# Editing a minibinder against 2-hydroxychromene-2-carboxylate isomerase

The target is bacterial 2-hydroxychromene-2-carboxylate isomerase.

Target sequence: MTVTVDYLYDFGSPNSYFCHKVIPDIEARTGVSINYIPCLLGGIFNATGNMAPAFAFGKVKGKMEYERLEIARFVKRHNLTEYQLNTHFPVNTLLMMRAAVAAQQLGVHEQYMDAGWAAMWEKSLKMDDPQVFVQVMDDAGLDGAQLLELAQAPEVKEGLKANTTAAVERGAFGMPCFFVGDEMYFGKERLTQVEEEIVAQLTVAG

Starting binder: SKMEKVRKIIRRFMEDMSPEDREKIEKIMDENPGDIPELFEKIAQFLKEDDDEKFSFFANLIYFVFFFLP

This is the structural model for those sequences.
């Protein structure tokens, strides 16, 4: 009996980058491979109306300061010393997310994700520029021109939309988001609970 | 200031937009000189009527500003 773990990500989310850096340790400890599912964060926001709570946070005295404190604590706790803000922000990650679906089709998704996350939140690169995208992927040993071309294919665009629609149907309203079987977990602060749930389901299966 | 950083980010966001759309967003920025959440809400409403892909991109921008700008 297997335990399935789904993880929804968008390269435009620094919180998803933080989880990407941490979840390999969870995979190693549990022996469970996590399914990394490219989704559009903005598409999830649009479909669920989550934008209104984000606006409200900006009006609550102390709330934004606390959220930034929690991010600093996570970065320190996990020694994420390579993390930096992207100086080209705002970067439109639609190309990157479509190319993630293409990378899945080509069997290179893991290598693609590692290169894309480093480019966005460690190397501070302008990944919505196609020339930068291709160079980054070529430097990582991938075919950047092929990824760029496939990202424009209708079936890739529809695949990303389908992933996003399916995520909302399962109850996702933001990122990072995990499903351990049917158990949903939202937020990087839930990673300990995600691992506990994986272990619990492995125990029942065993 | 934080508003100056936010205005710079919004101007980078709209670089690829039509002159007409840029003018409308500049007007919204002029009308909301000190209230970042209100500014974002009004721009988001404008974009939602016009372009789902631009709306989604702007939603990611809001999330970044909320979580990561001091």
């Amino acid at each position: 009996m297997t335990v399935t773990v789904d993880y929804l990500y968008d390269f435009g989310s620094p919180n998803s980058y933080f989880c990407h850096k941490v979840i390999p340790d969870i995979e190693a400890r549990t022996g469970v491979s996590i399914n990394y599912i490219p989704c559009l964060l903005g598409g999830i926001f649009n479909a669920t109306g989550n934008m209104a709570p984000a606006f409200a946070f900006g009006k609550v005295k102390g709330k934004m300061e606390y959220e930034r404190l929690e991010i600093a604590r996570f970065v320190k706790r996990h020694n994420l010393t390579e993390y930096q803000l992207n100086t080209h922000f705002p970067v439109n990650t639609l190309l990157m997310m479509r190319a993630a679906v293409a990378a899945q089709q080509l069997g290179v998704h893991e290598q693609y994700m590692d290169a894309g996350w480093a480019a966005m939140w460690e190397k501070s690169l302008k990944m919505d520029d196609p020339q930068v995208f291709v160079q980054v992927m070529d430097d990582a040993g991938l075919d950047g021109a092929q990824l760029l071309e496939l990202a424009q294919a209708p079936e890739v665009k529809e695949g990303l939309k389908a992933n996003t629609t399916a995520a909302v149907e399962r109850g996702a309203f933001g990122m990072p988001c995990f499903f351990v079987g049917d158990e949903m977990y939202f937020g990087k602060e839930r990673l300990t609970q995600v691992e506990e749930e994986i272990v619990a389901q492995l125990t029942v299966a065993g | 200031s934080k508003m100056e950083k936010v205005r710079k980010i919004i101007r980078r966001f709209m670089e690829d937009m039509s002159p007409e759309d840029r003018e409308k967003i500049e007007k919204i920025m002029d009308e909301n000189p000190g209230d970042i959440p209100e500014l974002f809400e009004k721009i988001a409403q404008f974009l939602k009527e016009d372009d789902d892909e631009k709306f989604s991109f702007f939603a990611n921008l809001i999330y970044f500003v909320f979580f990561f700008l001091p």

Every structure and every gain, loss or tie described here is computed rather than measured.

1. The first mutant pairs Phe57Met with Leu61Asn in the binder's fourth helix. Phe57 rests on target Pro90, Val91 and Asn92, and Leu61 on target Phe89 and Pro90. When these edits are applied, binding is expected to weaken sharply, so the starting binder remains the working design. No reliable bound structure emerges. A polar asparagine probably suits this oily patch poorly, though losing the ring may also matter.

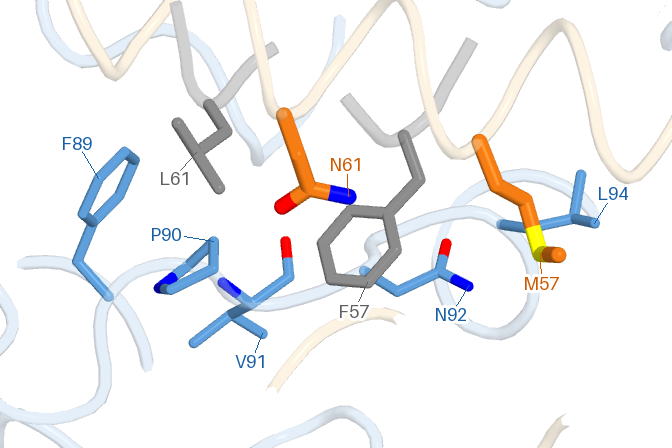
Phe57Met and Leu61Asn near target Phe89, Pro90 and Asn92, with old side chains gray, new ones orange and target residues blue. Only one of the repeated predictions is pictured each time, with dashes for its possible hydrogen bonds; some don't hold up in repeat predictions, and the text doesn't count them.

2. Ala59Pro and Phe67Leu alter an alanine lying against target Phe45 and Met51 and a ring lying against target Glu67. The predicted outcome is a decline in binding. Pro59 keeps the same neighbors, while Leu67 adds target Met64, Arg68 and Ile71. Those contacts don't explain the decline, but proline lacks a backbone amide hydrogen and may strain the fourth helix.

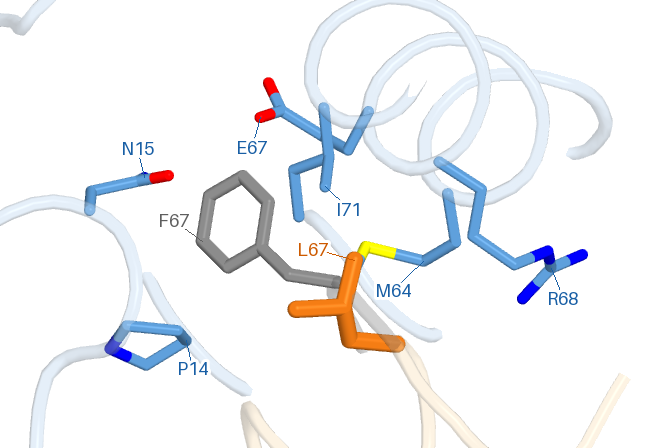
Phe67Leu near target Met64, Glu67, Arg68 and Ile71.

3. Tyr63Ala removes a fourth-helix ring that touches target Phe45. For this mutant, predicted affinity holds steady, and the edit is not kept. Alanine still reaches the same target residue, suggesting that the ring adds little at this stage.

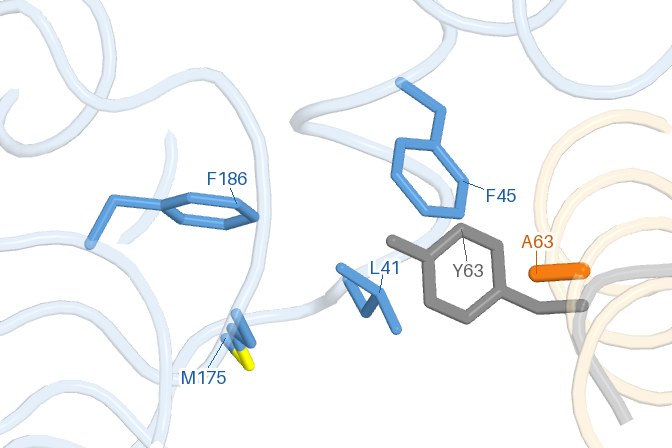
Tyr63Ala near target Leu41 and Phe45.

4. The binder is changed by Phe40Tyr, where its third helix leans on target Phe55. What follows in the model is impaired binding. The mutant cannot be placed with confidence, so the cause is uncertain, but the added hydroxyl may be costly to bury.

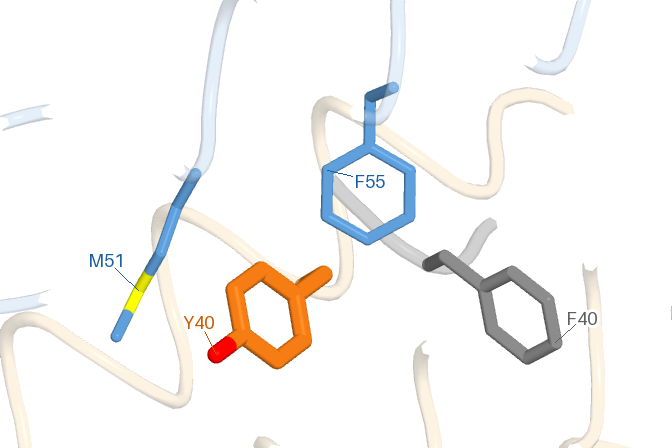
Phe40Tyr beside target Met51 and Phe55.

5. Arg12Lys replaces a first-helix arginine that hydrogen-bonds to the target backbone at Thr87 and Phe89 and touches target His88 and Pro90. Predicted association is on par with the working design, which stays unchanged. Lysine makes no lasting target contact, so those hydrogen bonds seem dispensable here.

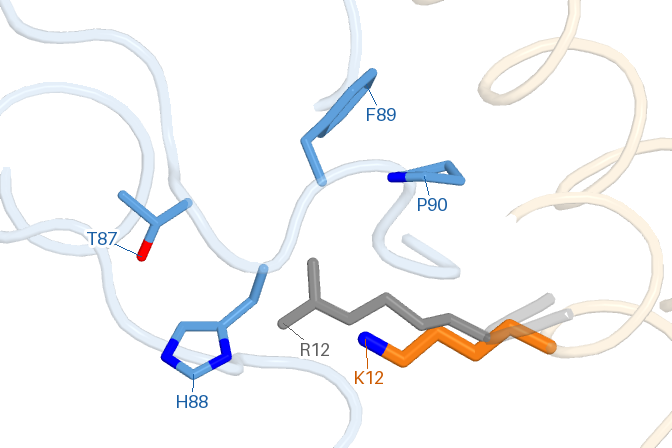
Arg12Lys beside target Thr87, His88, Phe89 and Pro90.

6. This mutant combines Arg12Lys, Glu53Lys and Leu61Val. Arg12 and Leu61 meet the target loop around Phe89, while the binder's Glu53 touches target Leu94 and forms a salt bridge with target Arg98. Computed binding strength seems lower than for the working design. No dependable pose is available. Putting a positive lysine opposite arginine is a plausible cause, but that edit is not tested alone.

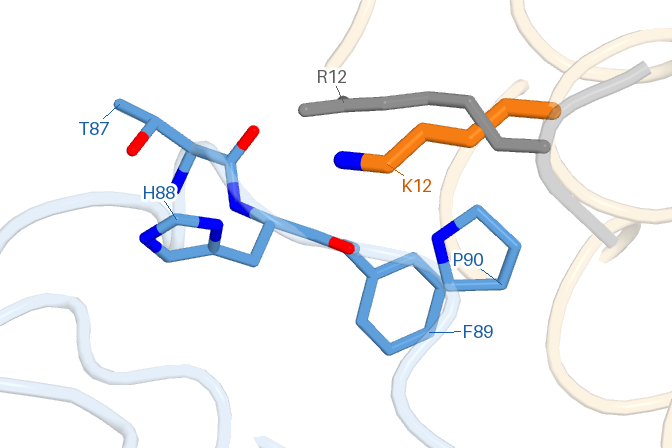
The Arg12Lys edit of this mutant, with target Thr87 through Pro90.

7. Phe55Tyr, Leu61Val and Pro70Phe come together. The binder's Phe55 touches target Asn46, Leu61 meets target Phe89 and Pro90, and the terminal Pro70 grazes target Arg68. With these edits, contact with the target is predicted to strengthen, and this mutant becomes the working design. Tyr55 adds target Met51, and Val61 keeps leucine's partners. Phe70 lies against target Met64 and Arg68, with a backbone hydrogen bond to the latter. Covering more of the target's methionine surface may help, though no single edit can take the credit.

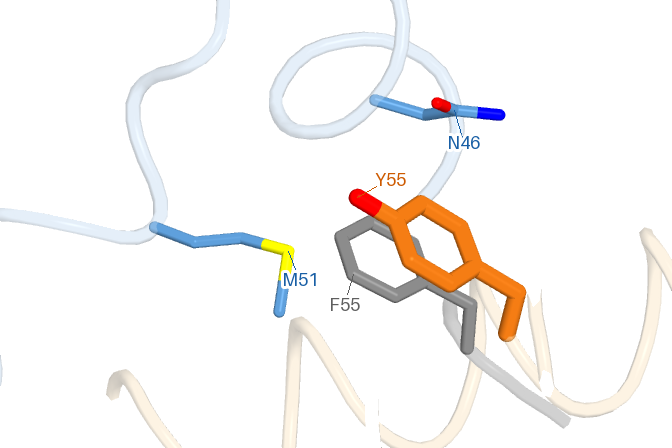
Phe55Tyr beside target Asn46 and Met51.

8. Arg12Ser shortens the side chain that bonds to the backbone of target Thr87 and Phe89 and rests on target Pro90. The modelled outcome is a decline in binding. Serine only brushes that proline. Since lysine is tolerated in the starting binder without steady contacts, length or positive charge may matter more than the particular hydrogen bonds.

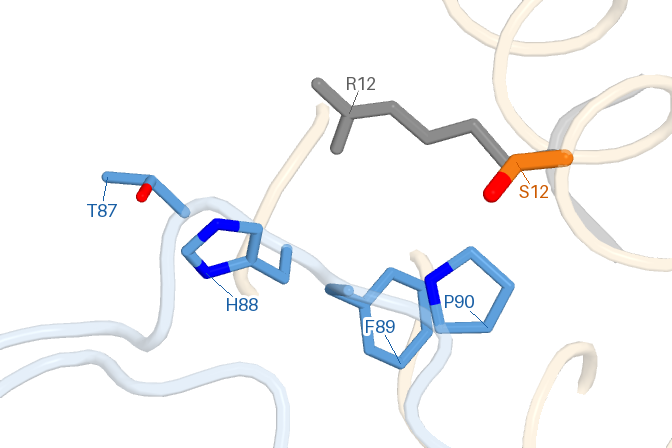
Arg12Ser near target Thr87, Phe89 and Pro90.

9. Pro37Glu changes a third-helix residue that scarcely reaches target Phe55. Predicted affinity holds steady, and proline stays. Glutamate settles against that ring and forms a salt bridge with target Lys59, while the binder's Phe70 stops packing against target Arg68. The gains and loss may cancel, or competing water may leave the salt bridge worth little.

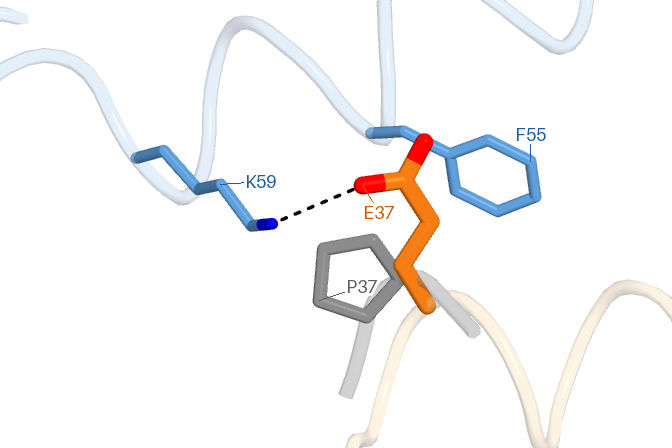
Pro37Glu with target Phe55 and Lys59.

10. The fourth helix is changed by Ser56Asn and Ala59Leu. Ser56 sits against target Gly42, and Ala59 against target Phe45 and Met51. What follows is a predicted enhancement of binding, and both edits join the working design. The old contacts remain, Asn56 hydrogen-bonds to target Asn46, and Leu59 touches it too. The binder's Lys48 also gains a hydrogen bond to it. Together, the larger side chains probably fit this target helix more closely, matching both its polar and its oily parts.

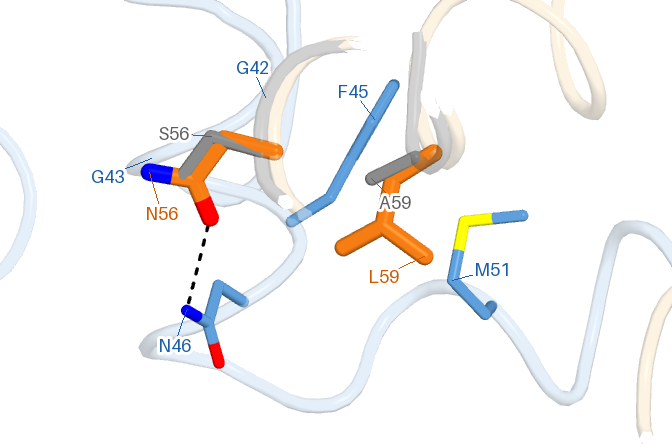
Ser56Asn and Ala59Leu near target Gly42, Phe45, Asn46 and Met51.

11. Ile9Arg and Asn56His alter a first-helix contact with target Phe89 and Pro90 and the asparagine bonded to target Asn46. In the model, association is disfavored relative to the working design. Arg9 keeps isoleucine's partners and His56 touches target Gly42, Gly43 and Asn46, but binder positions 48 and 56 lose their hydrogen bonds to that asparagine. Either this loss or a charge beside the oily loop could be responsible.

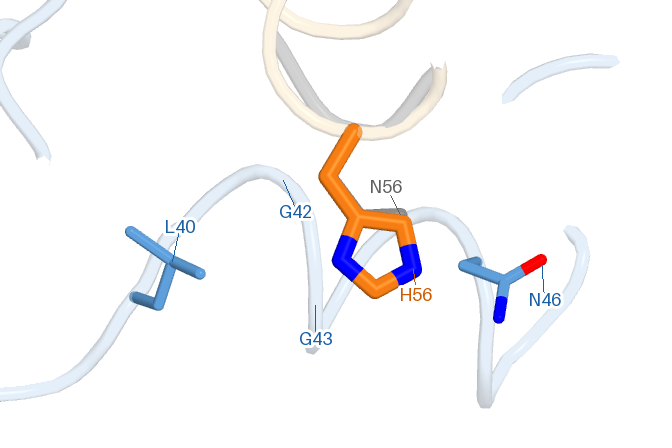
Asn56His near target Gly42, Gly43 and Asn46.

12. Phe64Val shrinks a fourth-helix residue that touches target Pro14, Leu85, Phe89 and Trp121. Predicted binding strength is higher than for the working design, so the edit is carried forward. Valine retains only target Phe89, but its neighbors adjust. The binder's Asn60 moves its hydrogen bond from the backbone of target Gly42 to that of target Gly12, and its Tyr63 reaches target Ser13. The smaller side chain may let the helix seat better.

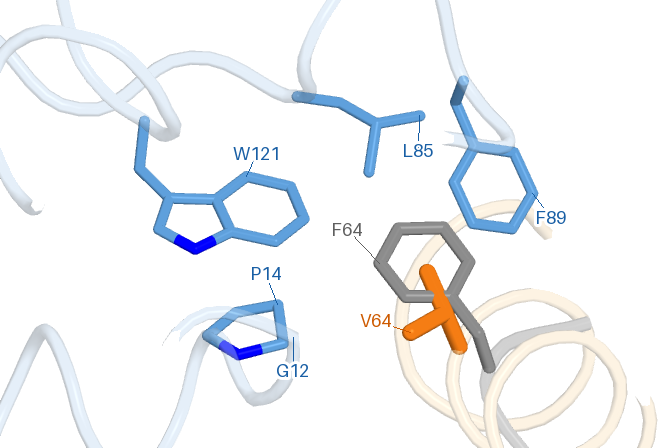
Phe64Val among target Gly12, Pro14, Leu85, Phe89 and Trp121.

13. Phe57Tyr adds a hydroxyl to the binder ring lying on target Pro90, Val91 and Asn92. When it is applied, binding is expected to persist about unchanged, and phenylalanine stays. Tyrosine keeps the packing and hydrogen-bonds to the target backbone at Pro90 and Asn92. Those bonds may only repay the cost of taking the hydroxyl out of water.

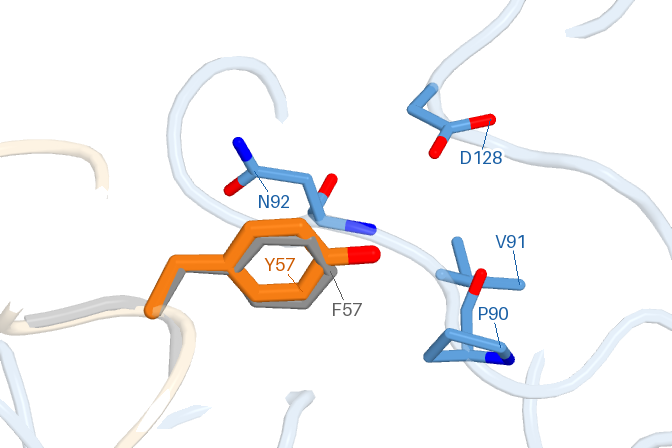
Phe57Tyr beside target Pro90, Val91 and Asn92.

14. Val61Ala and Phe68Asp are made in the fourth helix. Val61 rests on target Phe89 and Pro90, while Phe68 nestles among target Pro14, Asn15, Phe18 and Ile71. The predicted outcome is a steep decline in binding. Ala61 hardly reaches its partners, and Asp68 leaves the ring's pocket to touch target Leu85 and hydrogen-bond to target Tyr83. Lost hydrophobic packing at either or both sites is the likely cause.

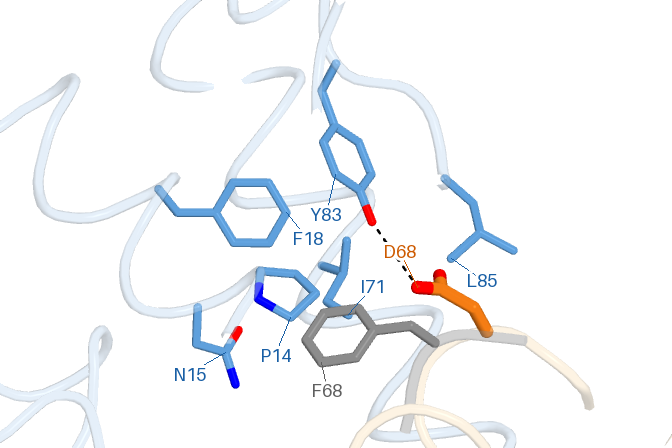
Phe68Asp with target Pro14, Phe18, Ile71, Tyr83 and Leu85.

15. Pro37Val replaces the third-helix proline that skims target Phe55. Computed affinity holds steady, and the working design is unchanged. Valine packs against the ring, as glutamate does, so closer contact here apparently adds little.

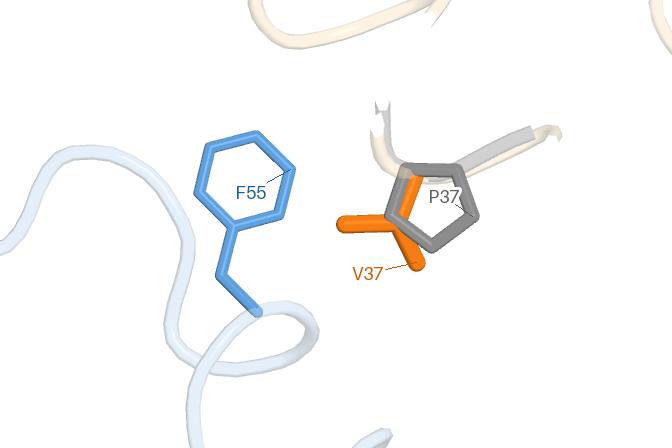
Pro37Val beside target Phe55.

The best design overall is mutant 12, which carries Phe55Tyr, Ser56Asn, Ala59Leu, Leu61Val, Phe64Val and Pro70Phe. It is predicted to bind far better than the starting binder, with a confidently modelled interface.

Final binder: SKMEKVRKIIRRFMEDMSPEDREKIEKIMDENPGDIPELFEKIAQFLKEDDDEKYNFFLNVIYVVFFFLF

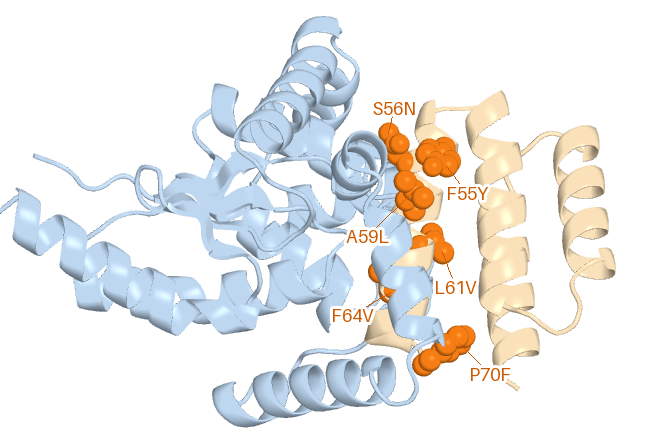
The final complex, with the target pale blue, the binder pale orange and side chains that differ from the start as orange spheres.

The predictions favor a largely hydrophobic fourth helix as the core of the interface. On the binder, that means an aromatic ring at 57 and valine or leucine at 61 against the target loop around Pro90, and phenylalanine at 68 in the pocket by target Pro14 and Phe18. At 64, valine is favored over phenylalanine, the only gain traced to a single edit. Asn56 and Leu59 are favored as a pair against the target helix bearing Asn46. Tyr55, Val61 and Phe70 are favored as a group, although Phe70 is not a clear contact in the final complex.

Around that core, the binder's Asn60 hydrogen-bonds to target Gly12, and its Tyr63 to target Ser13 and Asn15, though the value of these bonds is untested. The predictions also support keeping the binder's Phe40, a long positive side chain at 12 and, more tentatively, Ile9 and Glu53.

They disfavor tyrosine at binder position 40 and serine at 12. Combined edits also caution against polar or charged residues at 9, 61 and 68, lysine at 53, histidine at 56 and proline at 59. An extra salt bridge at 37 or extra hydrogen bonds at 57 bring no predicted gain, so a good fit appears to matter more than simply adding contacts.